The starting design is an antibody Fv, a paired VH and VL, modelled against a PaaI family thioesterase from Curvibacter.

Target sequence: MGRGPDPVHDAELQHCHLLHRALHEAARTRLQDASRPLALVDLSLVFNGPAEGPLLARGLVTGGGRSVCFCEAELVDDAQRLVARAMGTFRYRPPGPATP

Starting design: VH: EVQLVQSGRGLVRPGGSLRLSCAASGFHFISYLDSWVRQGPGMGLEWVSTIIHQNGNAYYVDSVKGRFTISRDNSKDTLFLHMTSLRAEDTAVYYCAKRTVGFASNKITMSWGQGTLVTVSS VL: DIVMTQSPSTLSASVGDRVTITCRASQSRGNREAWYQQKPGKAPKLLMYKTSSRATGVPSRFSGSGSGTEFTLTISSLQTDDFATYYCQKYRLSRGTFGPGTKVEIK

The predicted pose of the binder on its target:
Amino acid sequence: MGRGPDPVHDAELQHCHLLHRALHEAARTRLQDASRPLALVDLSLVFNGPAEGPLLARGLVTGGGRSVCFCEAELVDDAQRLVARAMGTFRYRPPGPATP
Amino acid sequence: EVQLVQSGRGLVRPGGSLRLSCAASGFHFISYLDSWVRQGPGMGLEWVSTIIHQNGNAYYVDSVKGRFTISRDNSKDTLFLHMTSLRAEDTAVYYCAKRTVGFASNKITMSWGQGTLVTVSS
Amino acid sequence: DIVMTQSPSTLSASVGDRVTITCRASQSRGNREAWYQQKPGKAPKLLMYKTSSRATGVPSRFSGSGSGTEFTLTISSLQTDDFATYYCQKYRLSRGTFGPGTKVEIK
């Protein structure tokens, strides 16, 4: 049997999850067809320090083309101090055949 | 530009319940925080509640904890405030507010609903 | 528990005057500052955030300054459109406390 979760590791996974969601939301909103599937191509994270209280991840698009989107995101704590940053690249999947 | 349209006015007796709604529309925005702010007759502004989109965590002013619940329907971009055990001092105009960031500008914009009058009286 | 005051509570001024509104808070740690304008029968409007950043569409005659527990809103040349009540706010993600308001009346 393994041990219970490592609190530091679990916090880093939570931060990664929030940042990834923010990147994904930014990429999806860039194209007005929000139903189009996205595929994550790469993800880079930098952890800047401990967090206090509530967290907020904010994403924005930094570039891209018809099939590719470059995004950044910041994670801030309750006092809006920087906790972590992320950069990510998404590929928009090509249109598939109509689904019955 | 984000537009917010709130539900119509409510009249309830003390101890009653009411659910307010606030529907957002507009293109090319990302919203991170939604809030309710109220203003009693002849009074100043009071923050009531905030919900964080990404994790659903909600925060309340102490006077409404346990009685009010903020929530969202992400598919319709609609904010709700479910109020129970209403008291006379909850009589106010309730505003929803949405903090948004433009994709290209990184500038803060804040959109407000038109306000919903809630009257709690016998 | 942040206690907020604003001074003055009411201000009479003429078009063209420089107007300053001061907000004092019992605490500043972990909080940002904002200013709001509200006209009768209307929703509030964000003017300033992070002390001195103007919100989108806010004229340059509005400015904010201050540090810690004291911060100010200045209108460099009052216009007829600026008749309103002004609220300061100390805020973080988990809460926000408004000041009691300053009513600016045209003399």

Numbering runs sequentially along each chain, and binder residues carry a VH or VL prefix. VH Y32 lies against target L56 and R58, VH Q54 hydrogen-bonds to the backbone of target A57, and VH F103 rests on target T29 and R30. In CDR-L3, VL R92, L93 and S94 gather around target D78. All structures and binding changes here are computed predictions, not experimental observations. Each trial mutates the template, meaning the best design so far, and is compared with it.

The thing to know about VH F103L is that it is predicted to leave binding about where it was. The smaller side chain in CDR-H3 still touches target T29 but lets go of R30, suggesting that the ring adds little in this pose. The starting design remains the template.

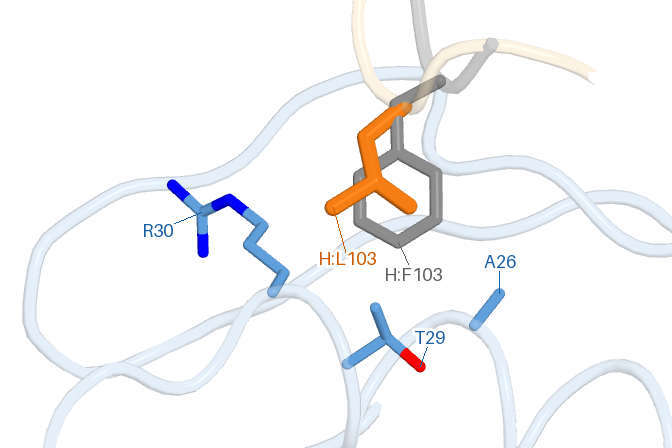
VH F103L near target A26, T29 and R30, with the old side chain gray, the new one orange and target residues blue. In every panel, a dashed line is a polar contact in that particular model; only those that persist from model to model count as bonds in the text.

The predicted effect of VH N106E on affinity is beneficial. The CDR-H3 asparagine only grazes target L60, whereas glutamate lies against the strand residue R58 of the target and forms a salt bridge, a plausible source of the gain. The pose also shifts, bringing VH F103 onto target L56 and A57 and taking VH Y32 off target L56 and R58. This variant becomes the template.

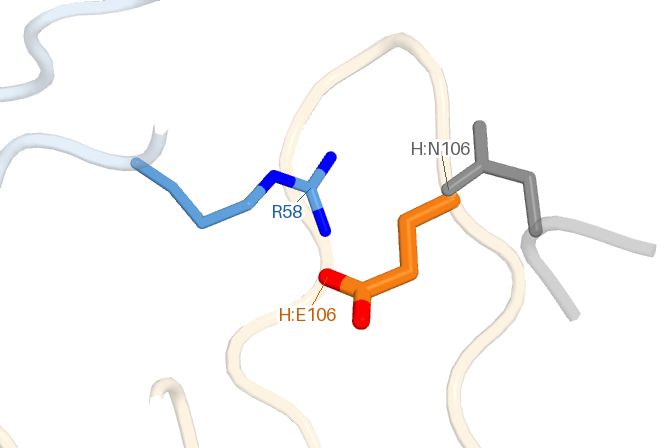
VH N106E beside target R58, with the old binder laid onto the new pose.

Consider VH E106D. Relative to the template, modelled affinity is essentially neither raised nor lowered. The pose shifts and the shorter aspartate gives up packing against target R58, but the salt bridge survives, so charge seems to matter more than length. The template keeps glutamate.

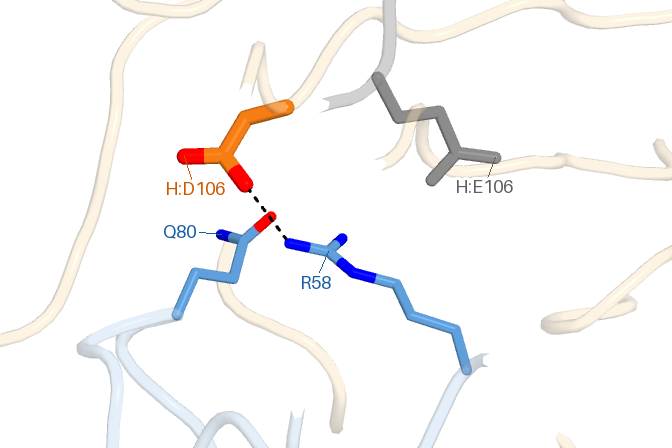
VH E106D near target R58 and Q80, with the old binder laid onto the new pose.

The VL S94D variant's predicted grip is far looser than before. Serine hydrogen-bonds to target D78 through both backbone and side chain. The mutant cannot be placed reliably, so there are no new contacts to read, but repulsion between neighbouring carboxylates is a likely cause. Serine stays.

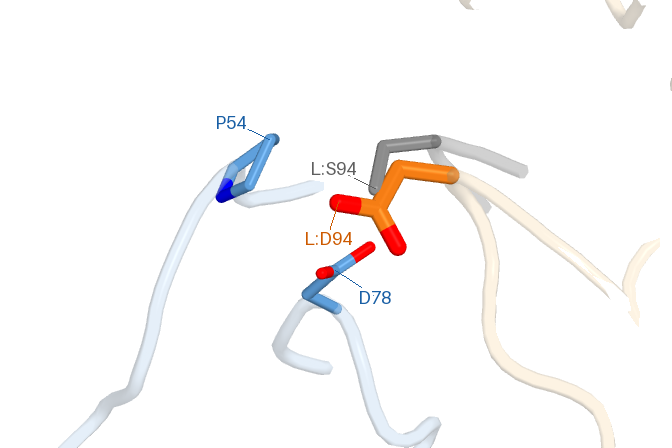
VL S94D with target P54 and D78.

The thing to know about VL L93V is that it weakens the modelled interaction. Leucine spans target L56, D78 and Q80. Valine preserves the backbone hydrogen bonds to target D78 but packs against that residue alone, so its shorter reach probably leaves this surface poorly covered. It is not carried forward.

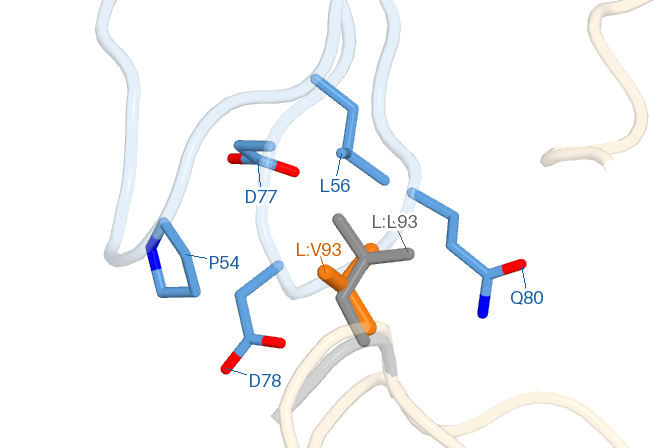
VL L93V among target L56, D77, D78 and Q80.

For the pair VH N55D/A104F, the computed effect on affinity is beneficial. In CDR-H2, an asparagine that scarcely meets target L56 becomes an aspartate salt-bridged to R21 on a target helix. In CDR-H3, phenylalanine keeps alanine's backbone hydrogen bond to target E74 and spreads over target strand residues R58, G59, L60, E72, A73 and E74. Either mutation could help, and this trial cannot separate them. Both enter the template.

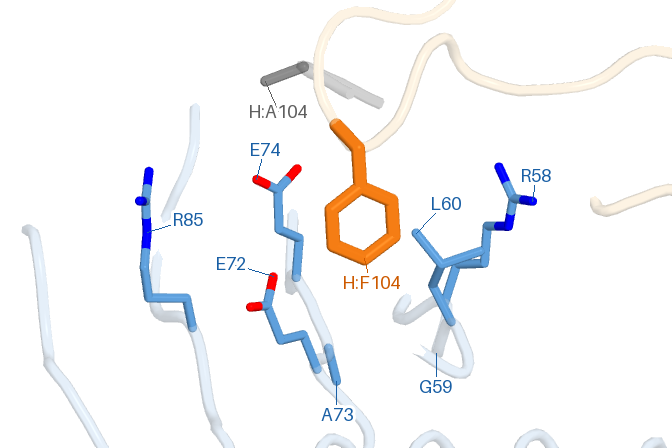
VH A104F with target R58, G59, L60, E72, A73 and E74.

Consider VH E106R, which lowers predicted affinity. Reversing the charge trades the salt bridge with target R58 for bridges with target E72 and E74. That sounds a fair exchange, but the pose shifts, VH D55 parts from target R21, and VH R99 loses its hydrogen bond to target Q80. The new pairings apparently do not repay the disruption, and glutamate stays.

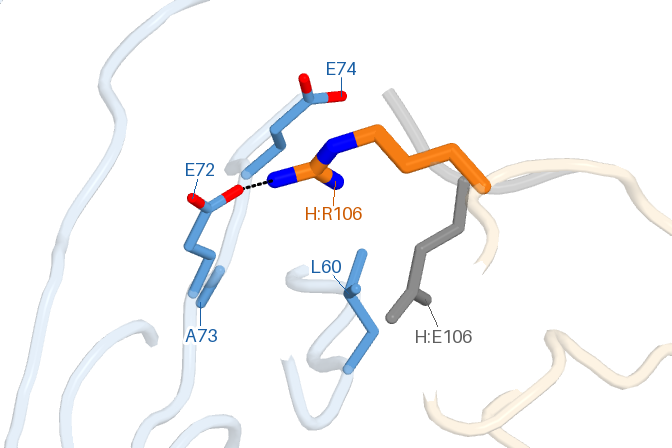
VH E106R near target L60, E72 and E74, with the old binder laid onto the new pose.

The VH D55Y/VL L93T variant's modelled grip is much looser than the template's. Tyrosine replaces the salt bridge to target R21 with contacts to target Q14, L18 and L55. Threonine retains the backbone bonds to target D78 and adds a hydrogen bond to the D77 backbone, but loses leucine's packing against target D77 and Q80. The cost cannot be assigned to either mutation, and neither is kept.

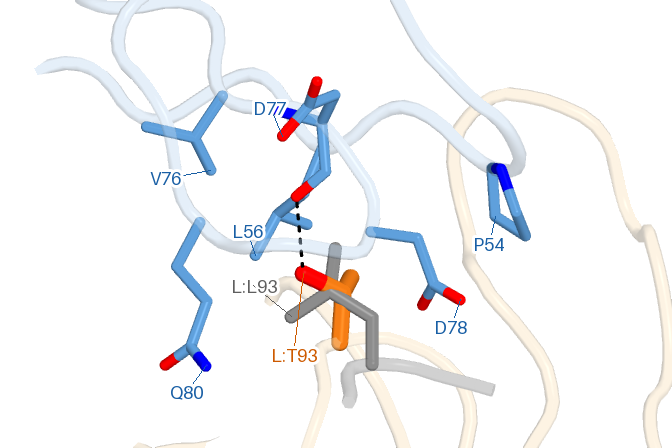
VL L93T among target L56, D77, D78 and Q80.

The thing to know about VH Q54E/VL L93W is that it greatly weakens predicted binding. In the template, the glutamine hydrogen-bonds with target R21 and A57, while the leucine fits against the target's D78 loop. No dependable pose emerges for the mutant. Glutamate lacks glutamine's side-chain hydrogen-bond donor and tryptophan is much bulkier than leucine, so either could be responsible. The template stands.

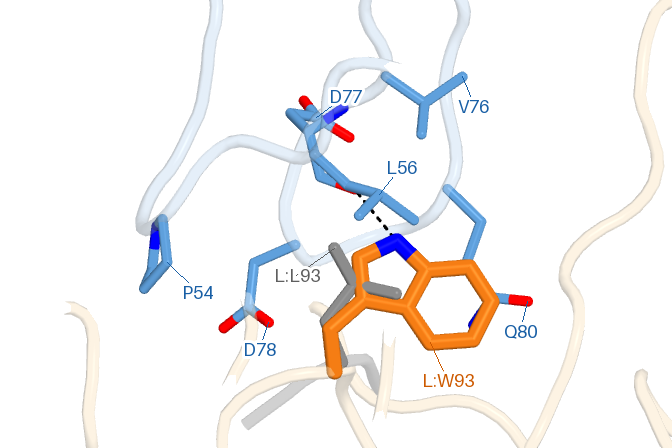
VL L93W with target L56, D77, D78 and Q80.

From VH F104Y, no real effect on affinity is expected. Tyrosine hydrogen-bonds to target E72 and still touches E74, but gives up the rest of phenylalanine's broad footprint. The polar gain may offset the lost packing. The template keeps phenylalanine.

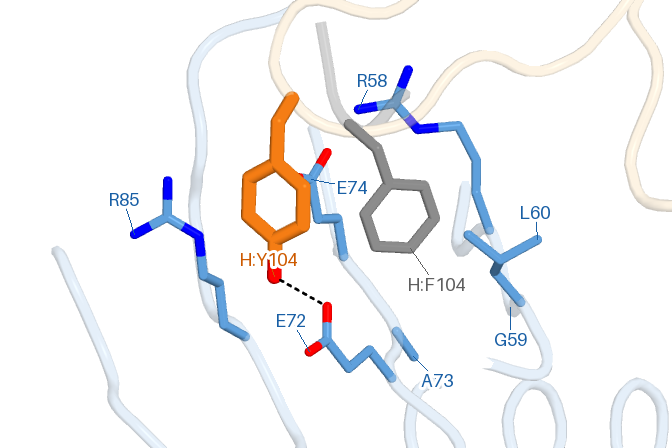
VH F104Y with target R58, L60, E72 and E74.

Consider VL L93I. Computed affinity falls, although the side chain is merely an isomer of leucine. The backbone bonds to target D78 persist, but packing moves from target D77 and Q80 to L56, and several VH contacts disappear. Isoleucine, like valine, branches next to the backbone, a shape that seems to suit this loop less well. Leucine stays.

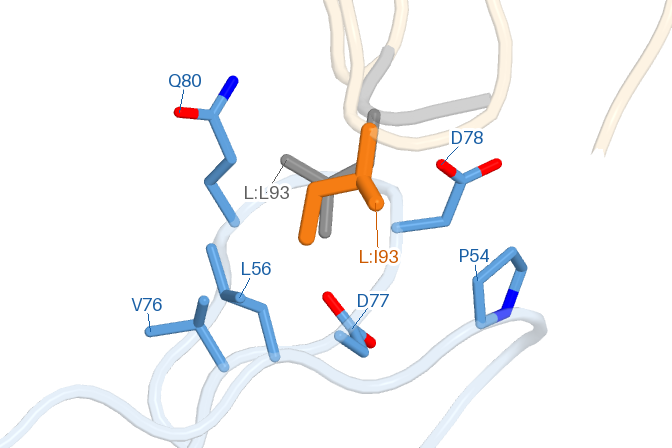
VL L93I among target L56, D77, D78 and Q80.

The VH D55V variant's predicted grip is about as tight as before, and the template is unchanged. Valine only brushes target R21, so the salt bridge appears dispensable. By inference, VH A104F is the likelier source of the earlier paired gain.

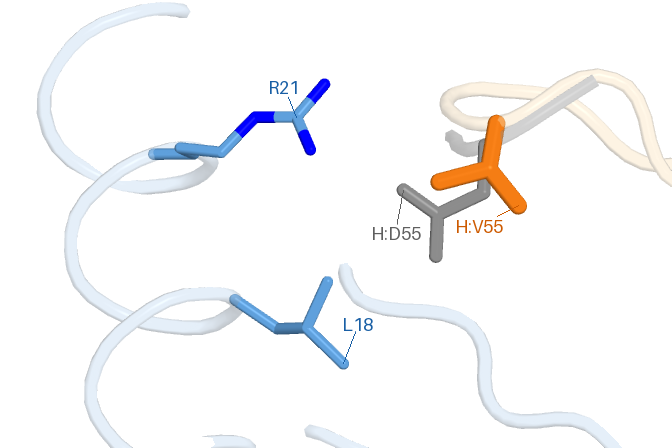
VH D55V near target L18 and R21.

The thing to know about VL L93W alone is that it sharply weakens the computed interaction. Tryptophan reaches target L56, D78 and Q80, but loses leucine's contact with target D77 and its backbone-to-backbone hydrogen bond with D78. The large ring probably pushes the loops out of register. This mutation could by itself account for the loss seen alongside VH Q54E, and it is dropped.

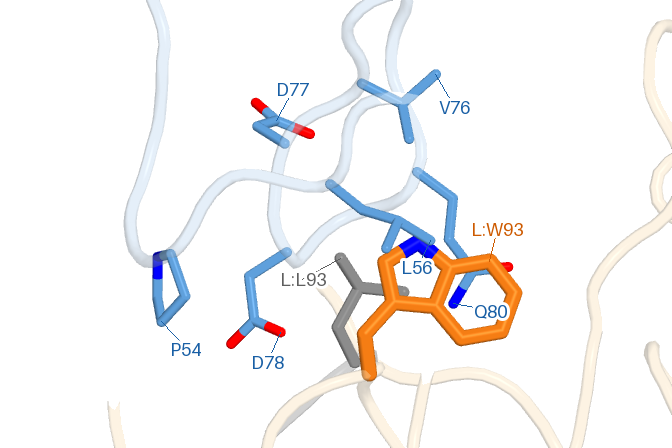
VL L93W among target L56, D77, D78 and Q80.

The predicted effect of VL S94N on affinity is strongly detrimental. Asparagine touches target P54 and D78 and keeps the backbone hydrogen bond, but serine's side-chain bond to target D78 is gone. Since a neutral replacement also fares poorly, charge is unlikely to be the whole story: the position seems to need a small hydroxyl. Serine remains.

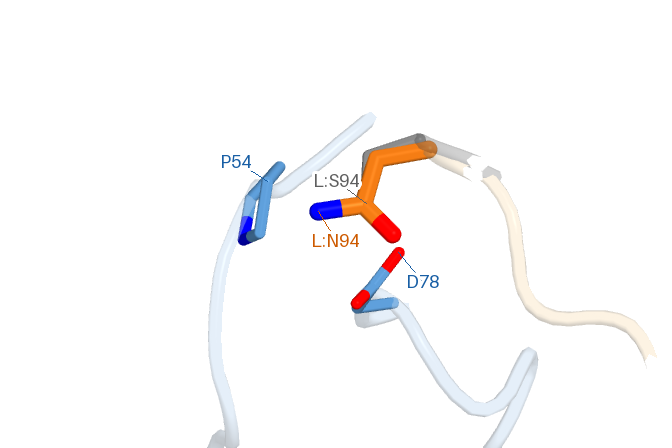
VL S94N beside target P54 and D78.

Consider VL G30Y, in CDR-L1. Modelled affinity hardly moves. Glycine is just within reach of target A79, while tyrosine lies against target E52 and R81. Extra contact at the rim of an interface need not help, and the template keeps glycine.

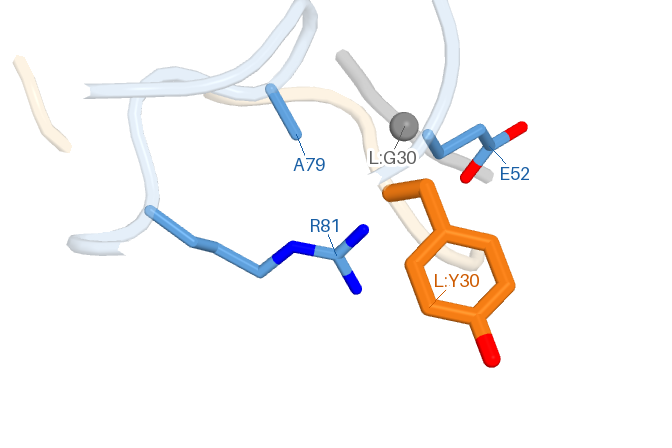
VL G30Y near target E52, A79 and R81.

The VL R92N variant's computed grip is looser than before. Asparagine still touches target D78 but offers a hydrogen bond in place of arginine's salt bridge. Losing the positive charge beside this acidic residue is a reasonable explanation, though VH contacts also rearrange. Arginine is retained.

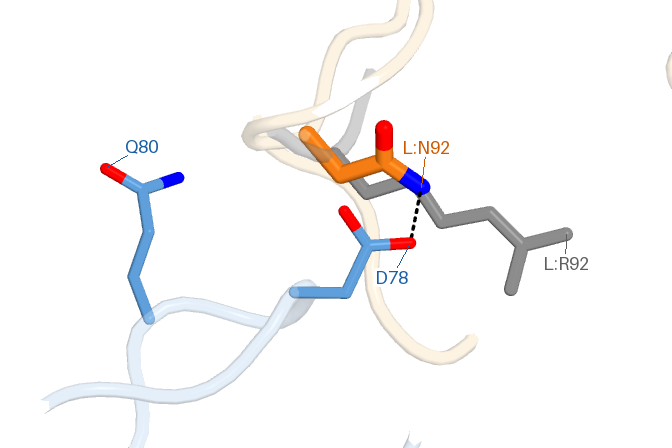
VL R92N with target D78 and Q80.

The thing to know about VH I30S is that it strengthens the predicted interaction. Neither isoleucine nor serine at this CDR-H1 position makes a lasting contact with the target in this pose, and elsewhere VH I52 comes off target L56. The contacts do not explain the gain. The mutation joins the template.

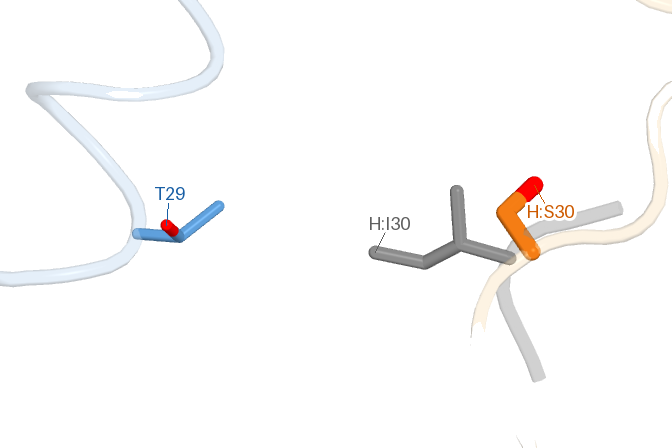
VH I30S with target T29.

The expected effect of VH F103P on affinity is severely detrimental. Phenylalanine now covers target L56, A57, R58, E74 and V76, whereas proline reaches only target R58 and L60. Its neighbour VH F104 also loses target R58 and G59, so proline probably distorts the loop as well as removing the aromatic surface. Leucine's earlier tolerance came in a different pose and without this backbone constraint. Phenylalanine stays.

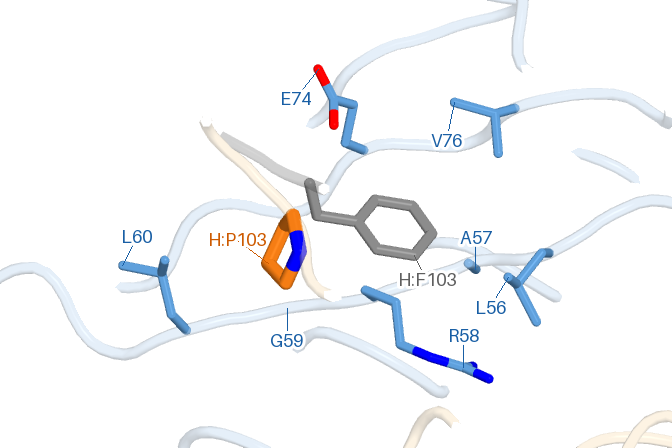
VH F103P with target L56, A57, R58, L60, E74 and V76.

The best design overall carries VH I30S/N55D/A104F/N106E with an unchanged VL. It is predicted to bind far better than the starting design, and its interface is modelled with confidence.

Final design: VH: EVQLVQSGRGLVRPGGSLRLSCAASGFHFSSYLDSWVRQGPGMGLEWVSTIIHQDGNAYYVDSVKGRFTISRDNSKDTLFLHMTSLRAEDTAVYYCAKRTVGFFSEKITMSWGQGTLVTVSS VL: DIVMTQSPSTLSASVGDRVTITCRASQSRGNREAWYQQKPGKAPKLLMYKTSSRATGVPSRFSGSGSGTEFTLTISSLQTDDFATYYCQKYRLSRGTFGPGTKVEIK

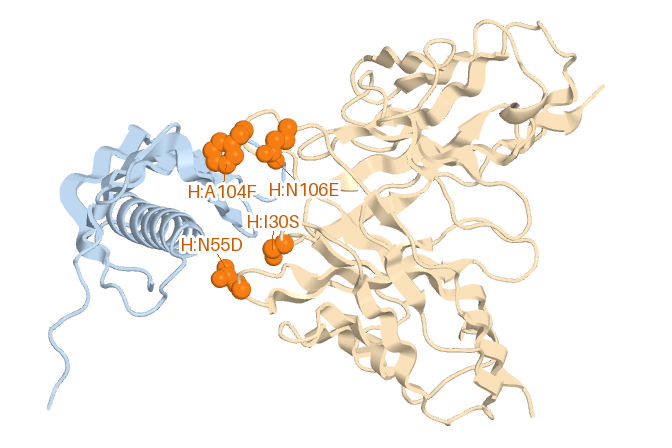
The whole final complex, with the target pale blue, the binder pale orange and side chains that differ from the start as orange spheres.

The predictions favor a binder that holds two neighbouring parts of this target. On the strands that carry target L56 to L60 and E72 to V76, they favor aromatic rings at VH 103 and 104, with either phenylalanine or tyrosine at the latter, and glutamate or aspartate at VH 106 to pair with target R58. VH Y32 and Q54 border this patch, though neither is tested alone. Serine is preferred to isoleucine at VH 30 for reasons that remain unclear, while VH 55 and VL 30 each tolerate a quite different side chain.

At the loop around target D78, the predictions favor a precise fit: positively charged arginine at VL 92, leucine at VL 93 with its backbone hydrogen bonds intact, and serine's small hydroxyl at VL 94. They argue against losing the charge at VL 92, β-branched or very bulky residues at VL 93, aspartate or asparagine at VL 94, arginine at VH 106 and proline at VH 103.